# Design review: a minibinder for ribosomal protein bL12

The target was large ribosomal subunit protein bL12 from Thermus thermophilus.

Target sequence: ALDIERIKEELSQATVLELKQLIDALKEAWGVTAAAPVAVAAAPAAGAAAAPAEEKTEFDVILKEAGAKKLEVIKELRAITGLGLKEAKDLAEKGGPVKEGVSKQEAEEIKKKLEAVGAVVELK

Starting binder sequence: SWRLRREVESQVRDFREIMRELMREVGDSEEDRRIKQIMGALSDVIVDMLYRAARRGDRRLVDELYGASDQFLDLGFALMEKARAARNQ

Modelled complex:
């Protein structure tokens, strides 16, 4: 049993860097680091994701609703778009453009990823 | 300033909502309860740091703390996924 209030007092003296290091240490201690990196490289077509404003603006990927698995959708939206938490949560709740002006192939890949976690997605 | 404080309040509300949802997924073993206690304590610390930085108008520190909170959320998501995988065994 931990003295939670004492721990909170001590952690309040930490720098942001020290907090990040602790979070990484907890990931390792709780065994949640080994599998997570596999799903992260969601930008195998990094050229497309890194390319600014593609002239090939054929399709927009529109999130209609997040469905029952909102948390998974938020996680996928952060990976696909690079949005911060609030922006990804707002997008999941309100719906709207996830990616604009992408190829049909990329749009379908994004749609598949989001539908796999229960989202309703439209290509325009 | 007011705008920074309002922004942080909105971010904190969303952060706590998502963390609460993630921790519901983690399970109820003795080990899981200890994990939830630690996650709750860290969450409280990050929130307190955000509010203190916002009261000082320290935009740079707020942005750094948003980075830490994002990394902390990733830990929460990973814990949820581990718990779901264990249930699907």
């Amino acid at each position: 049993a931990l003295d939670i209030e004492r721990i909170k007092e001590e952690l309040s003296q930490a720098t942001v860097l020290e907090l990040k290091q602790l979070i990484d240490a907890l990931k390792e201690a709780w065994g949640v680091t080994a599998a997570a990196p596999v799903a992260v490289a969601a930008a195998p077509a990094a050229g497309a994701a890194a390319a600014p404003a593609e002239e090939k603006t054929e399709f927009d990927v529109i999130l209609k609703e997040a469905g029952a698995k909102k948390l998974e959708v938020i996680k996928e939206l952060r990976a696909i778009t690079g949005l911060g938490l609030k922006e990804a949560k707002d997008l999941a709740e309100k719906g709207g453009p996830v990616k604009e002006g992408v190829s049909k192939q990329e749009a379908e890949e994004i749609k598949k990823k989001l539908e796999a976690v229960g989202a309703v997605v439209e290509l325009k | 300033s007011w705008r920074l404080r309002r922004e942080v309040e909105s971010q904190v509300r969303d952060f706590r909502e998502i963390m609460r949802e993630l921790m519901r997924e983690v399970g109820d073993s003795e080990e899981d309860r200890r994990i939830k206690q630690i996650m709750g304590a860290l969450s409280d610390v990050i929130v307190d740091m955000l509010y203190r930085a916002a009261r000082r108008g320290d935009r740079r520190l707020v942005d750094e703390l948003y980075g830490a909170s994002d990394q902390f959320l990733d830990l929460g998501f990973a814990l949820m996924e581990k718990a779901r995988a264990a249930r699907n065994q």

All structures and outcomes described here were computed predictions, and none was tested by experiment.

## Design 1: positions 15, 65 and 74

The binder swaps were F to I at position 15, L to N at 65 and D to E at 74. The old residues touched target L85, V16 and R78, respectively. Predicted association was disfavored relative to the starting binder, which remained the incumbent. Binder E74 formed salt bridges with target K27 and R78, but I15 had no stable partner and N65 only grazed target V16. Lost hydrophobic packing probably outweighed the added charge pairing.

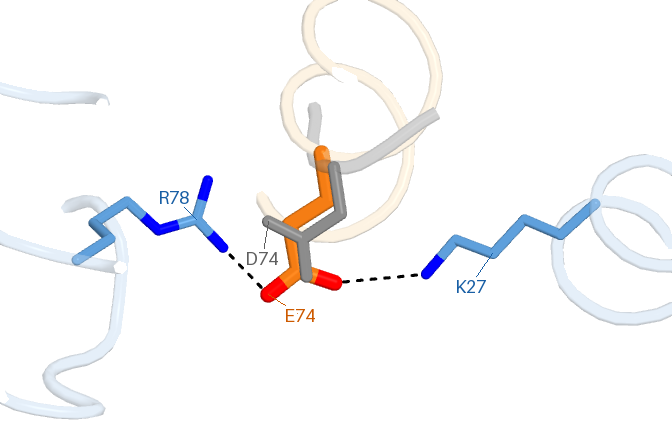
D to E at position 74 is shown with the old side chain gray, the new one orange, and target K27 and R78 blue. In every panel, a dashed line is a polar contact in that particular model; the text follows the consensus of the predictions, so the two can differ.

## Design 2: positions 68 and 71

This design swapped A to E at position 68 and Q to I at 71. Both old residues rested against target K20, and the glutamine also touched target I23 and D24. Predicted binding was far weaker than for the incumbent. No reliable bound structure emerged, so contacts could not explain the loss.

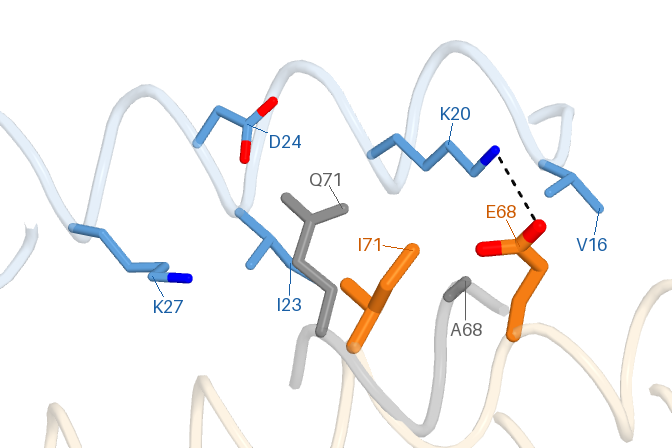
A to E at position 68 and Q to I at 71 are shown near target K20, I23 and D24.

## Design 3: positions 16, 17 and 40

The swaps were R to E at position 16, E to Q at 17 and G to S at 40. Of the old residues, only E17 steadily engaged the target, pairing with its K89 near its like-charged E93. Modelled binding stayed level, and the incumbent stood. Binder Q17 hydrogen-bonded to target K89, so reduced repulsion may have offset the lost salt bridge.

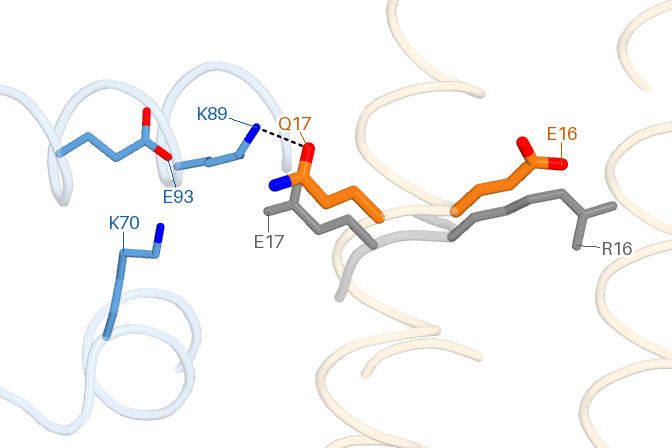
R to E at position 16 and E to Q at 17 are shown with target K70, K89 and E93.

## Design 4: positions 44 and 71

This design swapped D to E at position 44, which paired with target K8, and Q to D at 71, which hydrogen-bonded to target D24 and the K20 backbone. Predicted association was on par with the incumbent, which was retained. Binder E44 kept its salt bridge, while D71 formed one with target K20, perhaps compensating for the missing hydrogen bonds.

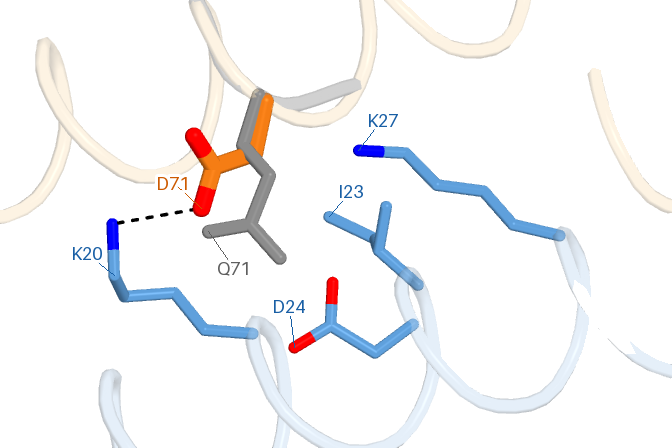
Q to D at position 71 is shown with target K20, I23, D24 and K27.

## Design 5: positions 11 and 72

The swaps were Q to T at position 11, which lay against target K86, and F to L at 72, which lay against target I23. Predicted binding was far stronger, and this design became the incumbent. Binder T11 now met target L85, L72 still met target I23, and binder S10 gained a hydrogen bond to target K89. Smaller side chains may have let the helices settle more snugly, though neither swap was tested alone.

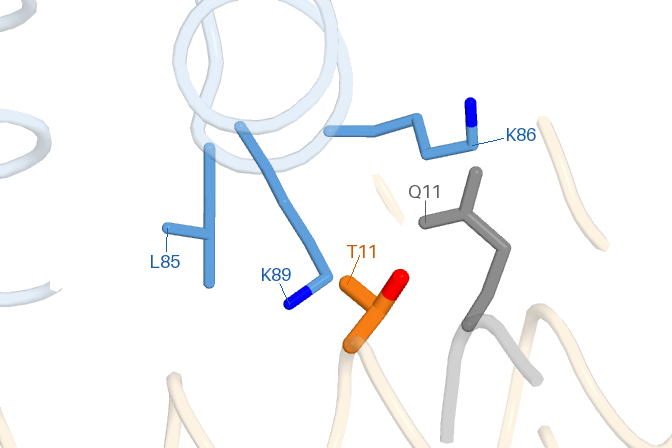
Q to T at position 11 is shown with target L85, K86 and K89.

## Design 6: positions 18, 42 and 71

This design swapped I to F at position 18, L to I at 42 and Q to A at 71. The isoleucine touched target L71 and K75, the leucine target L11, and the glutamine target K20, I23 and D24. Computed binding dropped sharply, and the swaps were discarded. Binder F18 kept the same partners, I42 moved to target L22, and A71 lacked the glutamine's hydrogen bonds. Binder T11 also lost target L85, suggesting that helix 1 had shifted.

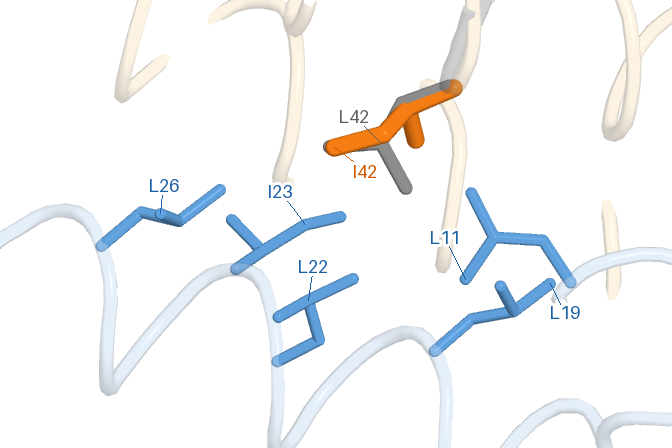
L to I at position 42 is shown among target L11, L19, L22, I23 and L26.

## Design 7: position 21

The only swap was E to Q at position 21, where the glutamate paired with target K75 but sat near target E72. Predicted association was slightly favored, making this design the incumbent. Binder Q21 hydrogen-bonded to target K75. The neutral amide probably preserved a useful polar contact while removing repulsion between the acids.

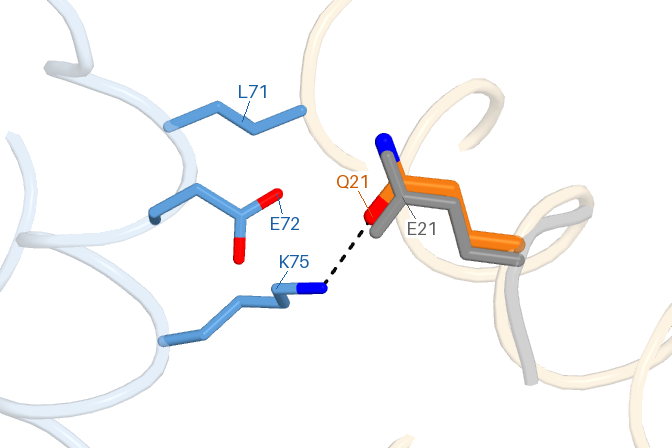
E to Q at position 21 is shown with target L71, E72 and K75.

## Design 8: position 18

Here I to F at position 18 was tried alone, replacing a side chain nestled against target L71 and K75. Predicted binding was far weaker than for the incumbent. Binder F18 reached the same residues, but T11 lost target L85 and binder D14 lost its salt bridge to target K89, as in design 6. The bulky ring probably displaced helix 1, which could also account for that earlier loss.

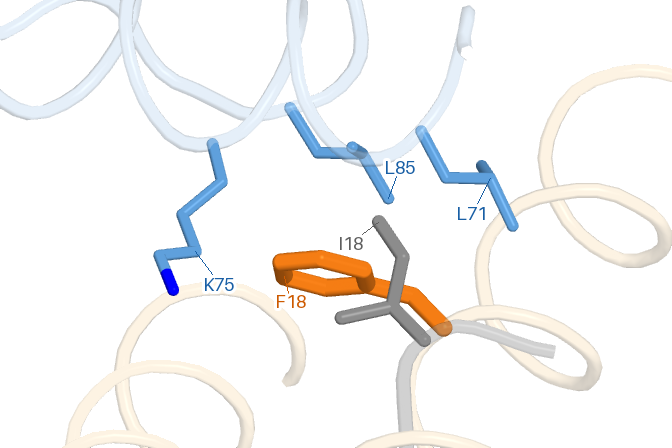
I to F at position 18 is shown with target L71, K75 and L85.

## Design 9: position 71

This design swapped Q to L at position 71, where the amide hydrogen-bonded to target D24 and the K20 backbone. Modelled binding stayed level, and the swap was not kept. Binder L71 lay against target K20 and I23, so the hydrogen bonds appeared dispensable when packing remained. That cast suspicion on binder E68 in design 2, although the differently branched isoleucine at 71 could also have contributed.

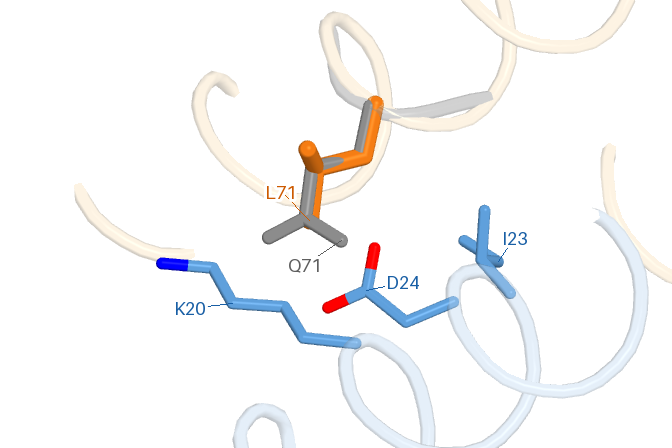
Q to L at position 71 is shown with target K20, I23 and D24.

## Design 10: positions 41, 45 and 46

The swaps were A to Q at position 41, V to W at 45 and I to L at 46. The alanine touched target K8, the valine touched target K8 and L11, and the isoleucine brushed target L19 and I23. Predicted association was strongly disfavored relative to the incumbent. Binder W45 reached target L11, S12 and L19, and binder L46 met target L19, but Q41 made only glancing contact. Binder R34 and I38 lost target L2, suggesting that added bulk pried helix 2 away from the target's N-terminus.

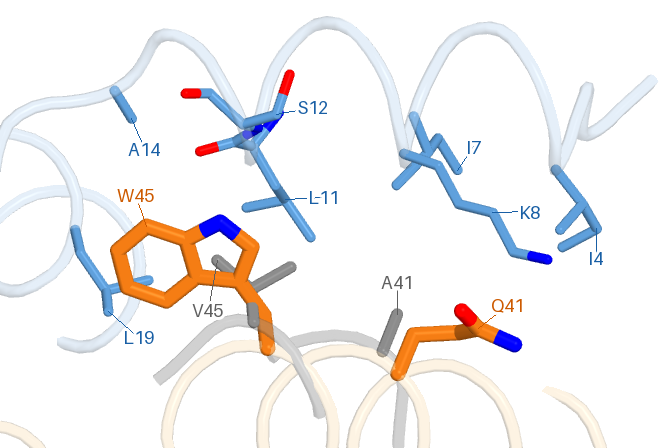
V to W at position 45 and A to Q at 41 are shown with target I4, K8, L11, S12 and L19.

## Design 11: positions 37 and 41

This design swapped Q to Y at position 37 and A to Q at 41, whose old side chains met target I4 and K8, respectively. Computed binding was weaker than for the incumbent. Both new residues kept those partners, yet binder R34 and I38 again lost target L2, and binder D44 no longer packed against target K8. Crowding along helix 2 was again a plausible cause.

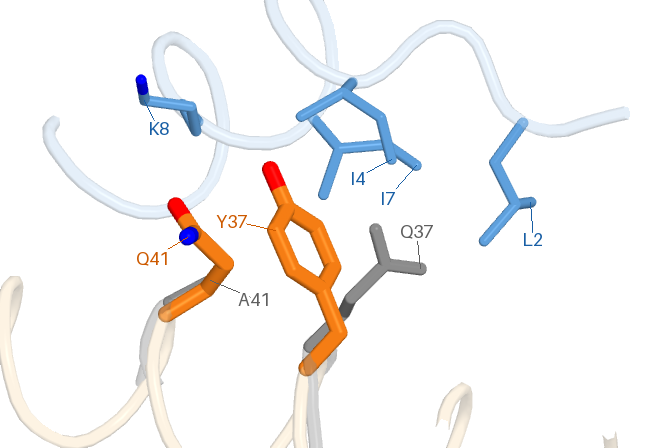
Q to Y at position 37 and A to Q at 41 are shown with target L2, I4, I7 and K8.

## Design 12: positions 2 and 26

The swaps were W to Y at position 2 and V to L at loop position 26, where neither old residue had a lasting target contact. Predicted binding stayed level, leaving the incumbent in place. The new residues found no partners either, consistent with both lying outside the interface.

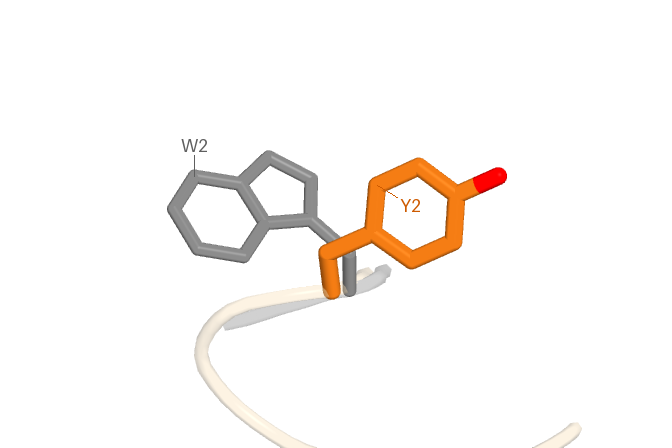
W to Y at position 2 is shown, with no target residue near enough to draw.

## Design 13: position 45

The single swap was V to M at position 45, where the valine sat against target K8 and L11. Modelled association was disfavored relative to the incumbent. Binder M45 touched target L11, S12 and L19, but binder R34 lost target L2 and binder L42 lost target L11. As with tryptophan, a longer side chain seemed to gain its contacts at its neighbors' expense.

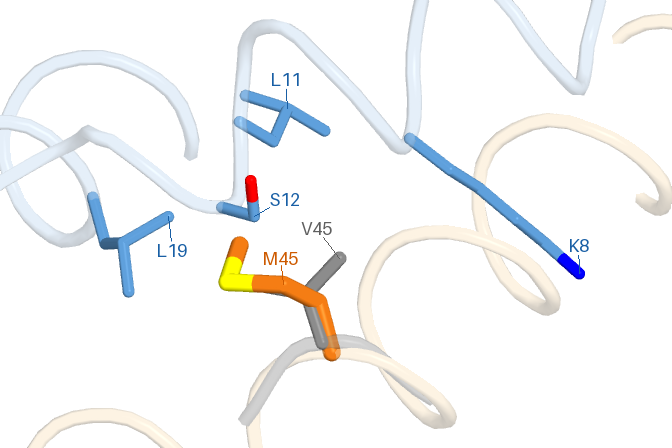
V to M at position 45 is shown with target K8, L11, S12 and L19.

## Design 14: positions 14, 26 and 42

This design swapped D to V at position 14, V to P at 26 and L to I at 42. The aspartate touched target L71 and paired with target K89, the loop valine had no regular partner, and the leucine touched target L11. Predicted binding was stronger, and this design became the incumbent. Binder V14 packed against target I74, L85 and K89, while binder P26 stayed clear and I42 met target L22. Covering a largely nonpolar patch may have been worth more than the salt bridge, though no swap was isolated.

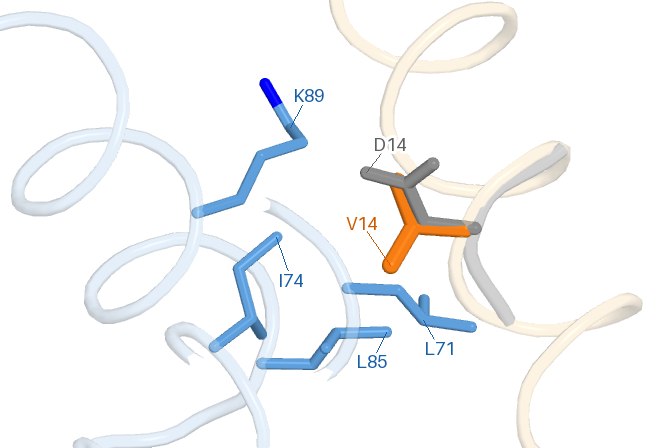
D to V at position 14 is shown with target L71, I74, L85 and K89.

## Design 15: positions 11 and 14

The swaps T to Q at position 11 and V to D at 14 restored the starting residues there. The threonine and valine had together covered target I74, L85, K86 and K89. Computed binding dropped steeply, and the incumbent stood. Binder Q11 touched target K86 and D14 regained its salt bridge to target K89, but neither reached target I74 or L85. This supported a role for nonpolar packing without separating the two positions.

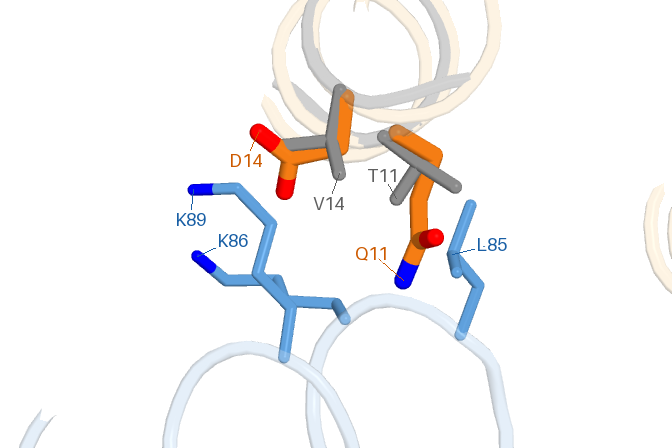
T to Q at position 11 and V to D at 14 are shown near target L85, K86 and K89, with the old binder overlaid on the new pose.

## Design 16: positions 72 and 75

This design swapped L to Y at position 72 and L to W at 75. Both leucines touched target I23, and the second also met target K27 and W30. Predicted association was heavily disfavored relative to the incumbent. Binder Y72 kept target I23, whereas W75 exchanged it for target V32. Binder M39, I42 and M49 lost target W30, L22 and S12, respectively, suggesting that the larger rings propped the surfaces apart.

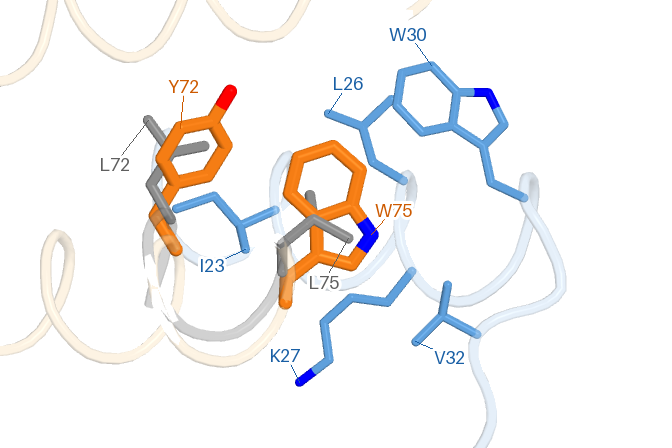
L to Y at position 72 and L to W at 75 are shown with target I23, L26, K27, W30 and V32.

## Design 17: positions 79 and 82

The swaps were L to I at position 79 and K to N at 82. The leucine lay against target W30, while the lysine hydrogen-bonded to that residue's backbone and touched target V32. Predicted binding was about the same as for the incumbent, which was kept. Both new residues preserved the packing, and the lost hydrogen bond was perhaps minor or offset by new contacts with target T33, A34 and A35.

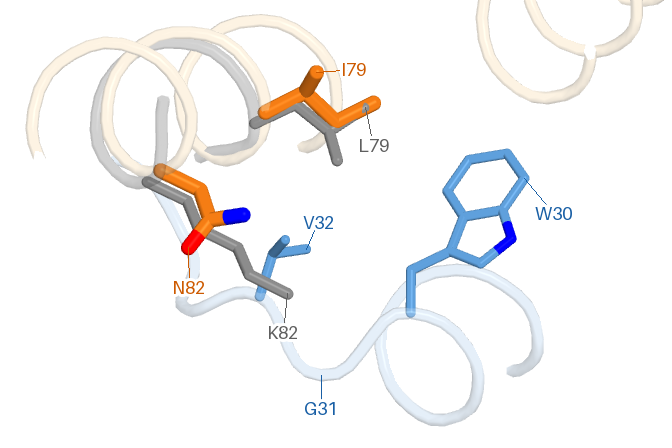
L to I at position 79 and K to N at 82 are shown with target W30, G31 and V32.

## The final incumbent

Design 14 was the best overall, with a confidently modelled interface and predicted binding far stronger than at the start. It carried Q to T at position 11, D to V at 14, E to Q at 21, V to P at 26, L to I at 42 and F to L at 72.

Final binder sequence: SWRLRREVESTVRVFREIMRQLMREPGDSEEDRRIKQIMGAISDVIVDMLYRAARRGDRRLVDELYGASDQLLDLGFALMEKARAARNQ

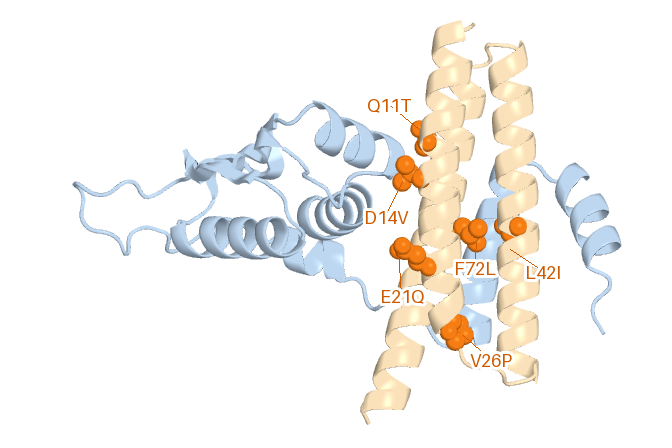
The final complex is shown with the target pale blue, the binder pale orange, and side chains that differ from the start as orange spheres.

## What this target wants from a binder

On binder helix 1, the predictions favored compact, branched side chains: T11 and V14 around target L85, and I18 against target L71 and K75. Neutral glutamine was slightly preferred to an acid at position 21, near target E72. On helix 2, they favored small A41 and V45 beside target K8. On helix 3, they favored leucines at 72 and 75 along the target surface from I23 to W30. Binder F15, L65 and A68 also looked worth keeping, although, like most positions, they were changed only in combination.

The main thing to avoid was extra bulk within the interface. Phenylalanine at 18 and methionine at 45 each weakened predicted binding alone, as did combinations that enlarged positions 37 and 41 or 72 and 75. Binder positions 17, 44, 79 and 82 tolerated the swaps tried, and 71 accepted leucine or aspartate. Overall, the predictions favored close nonpolar packing by side chains small enough to leave their neighbors seated on the target.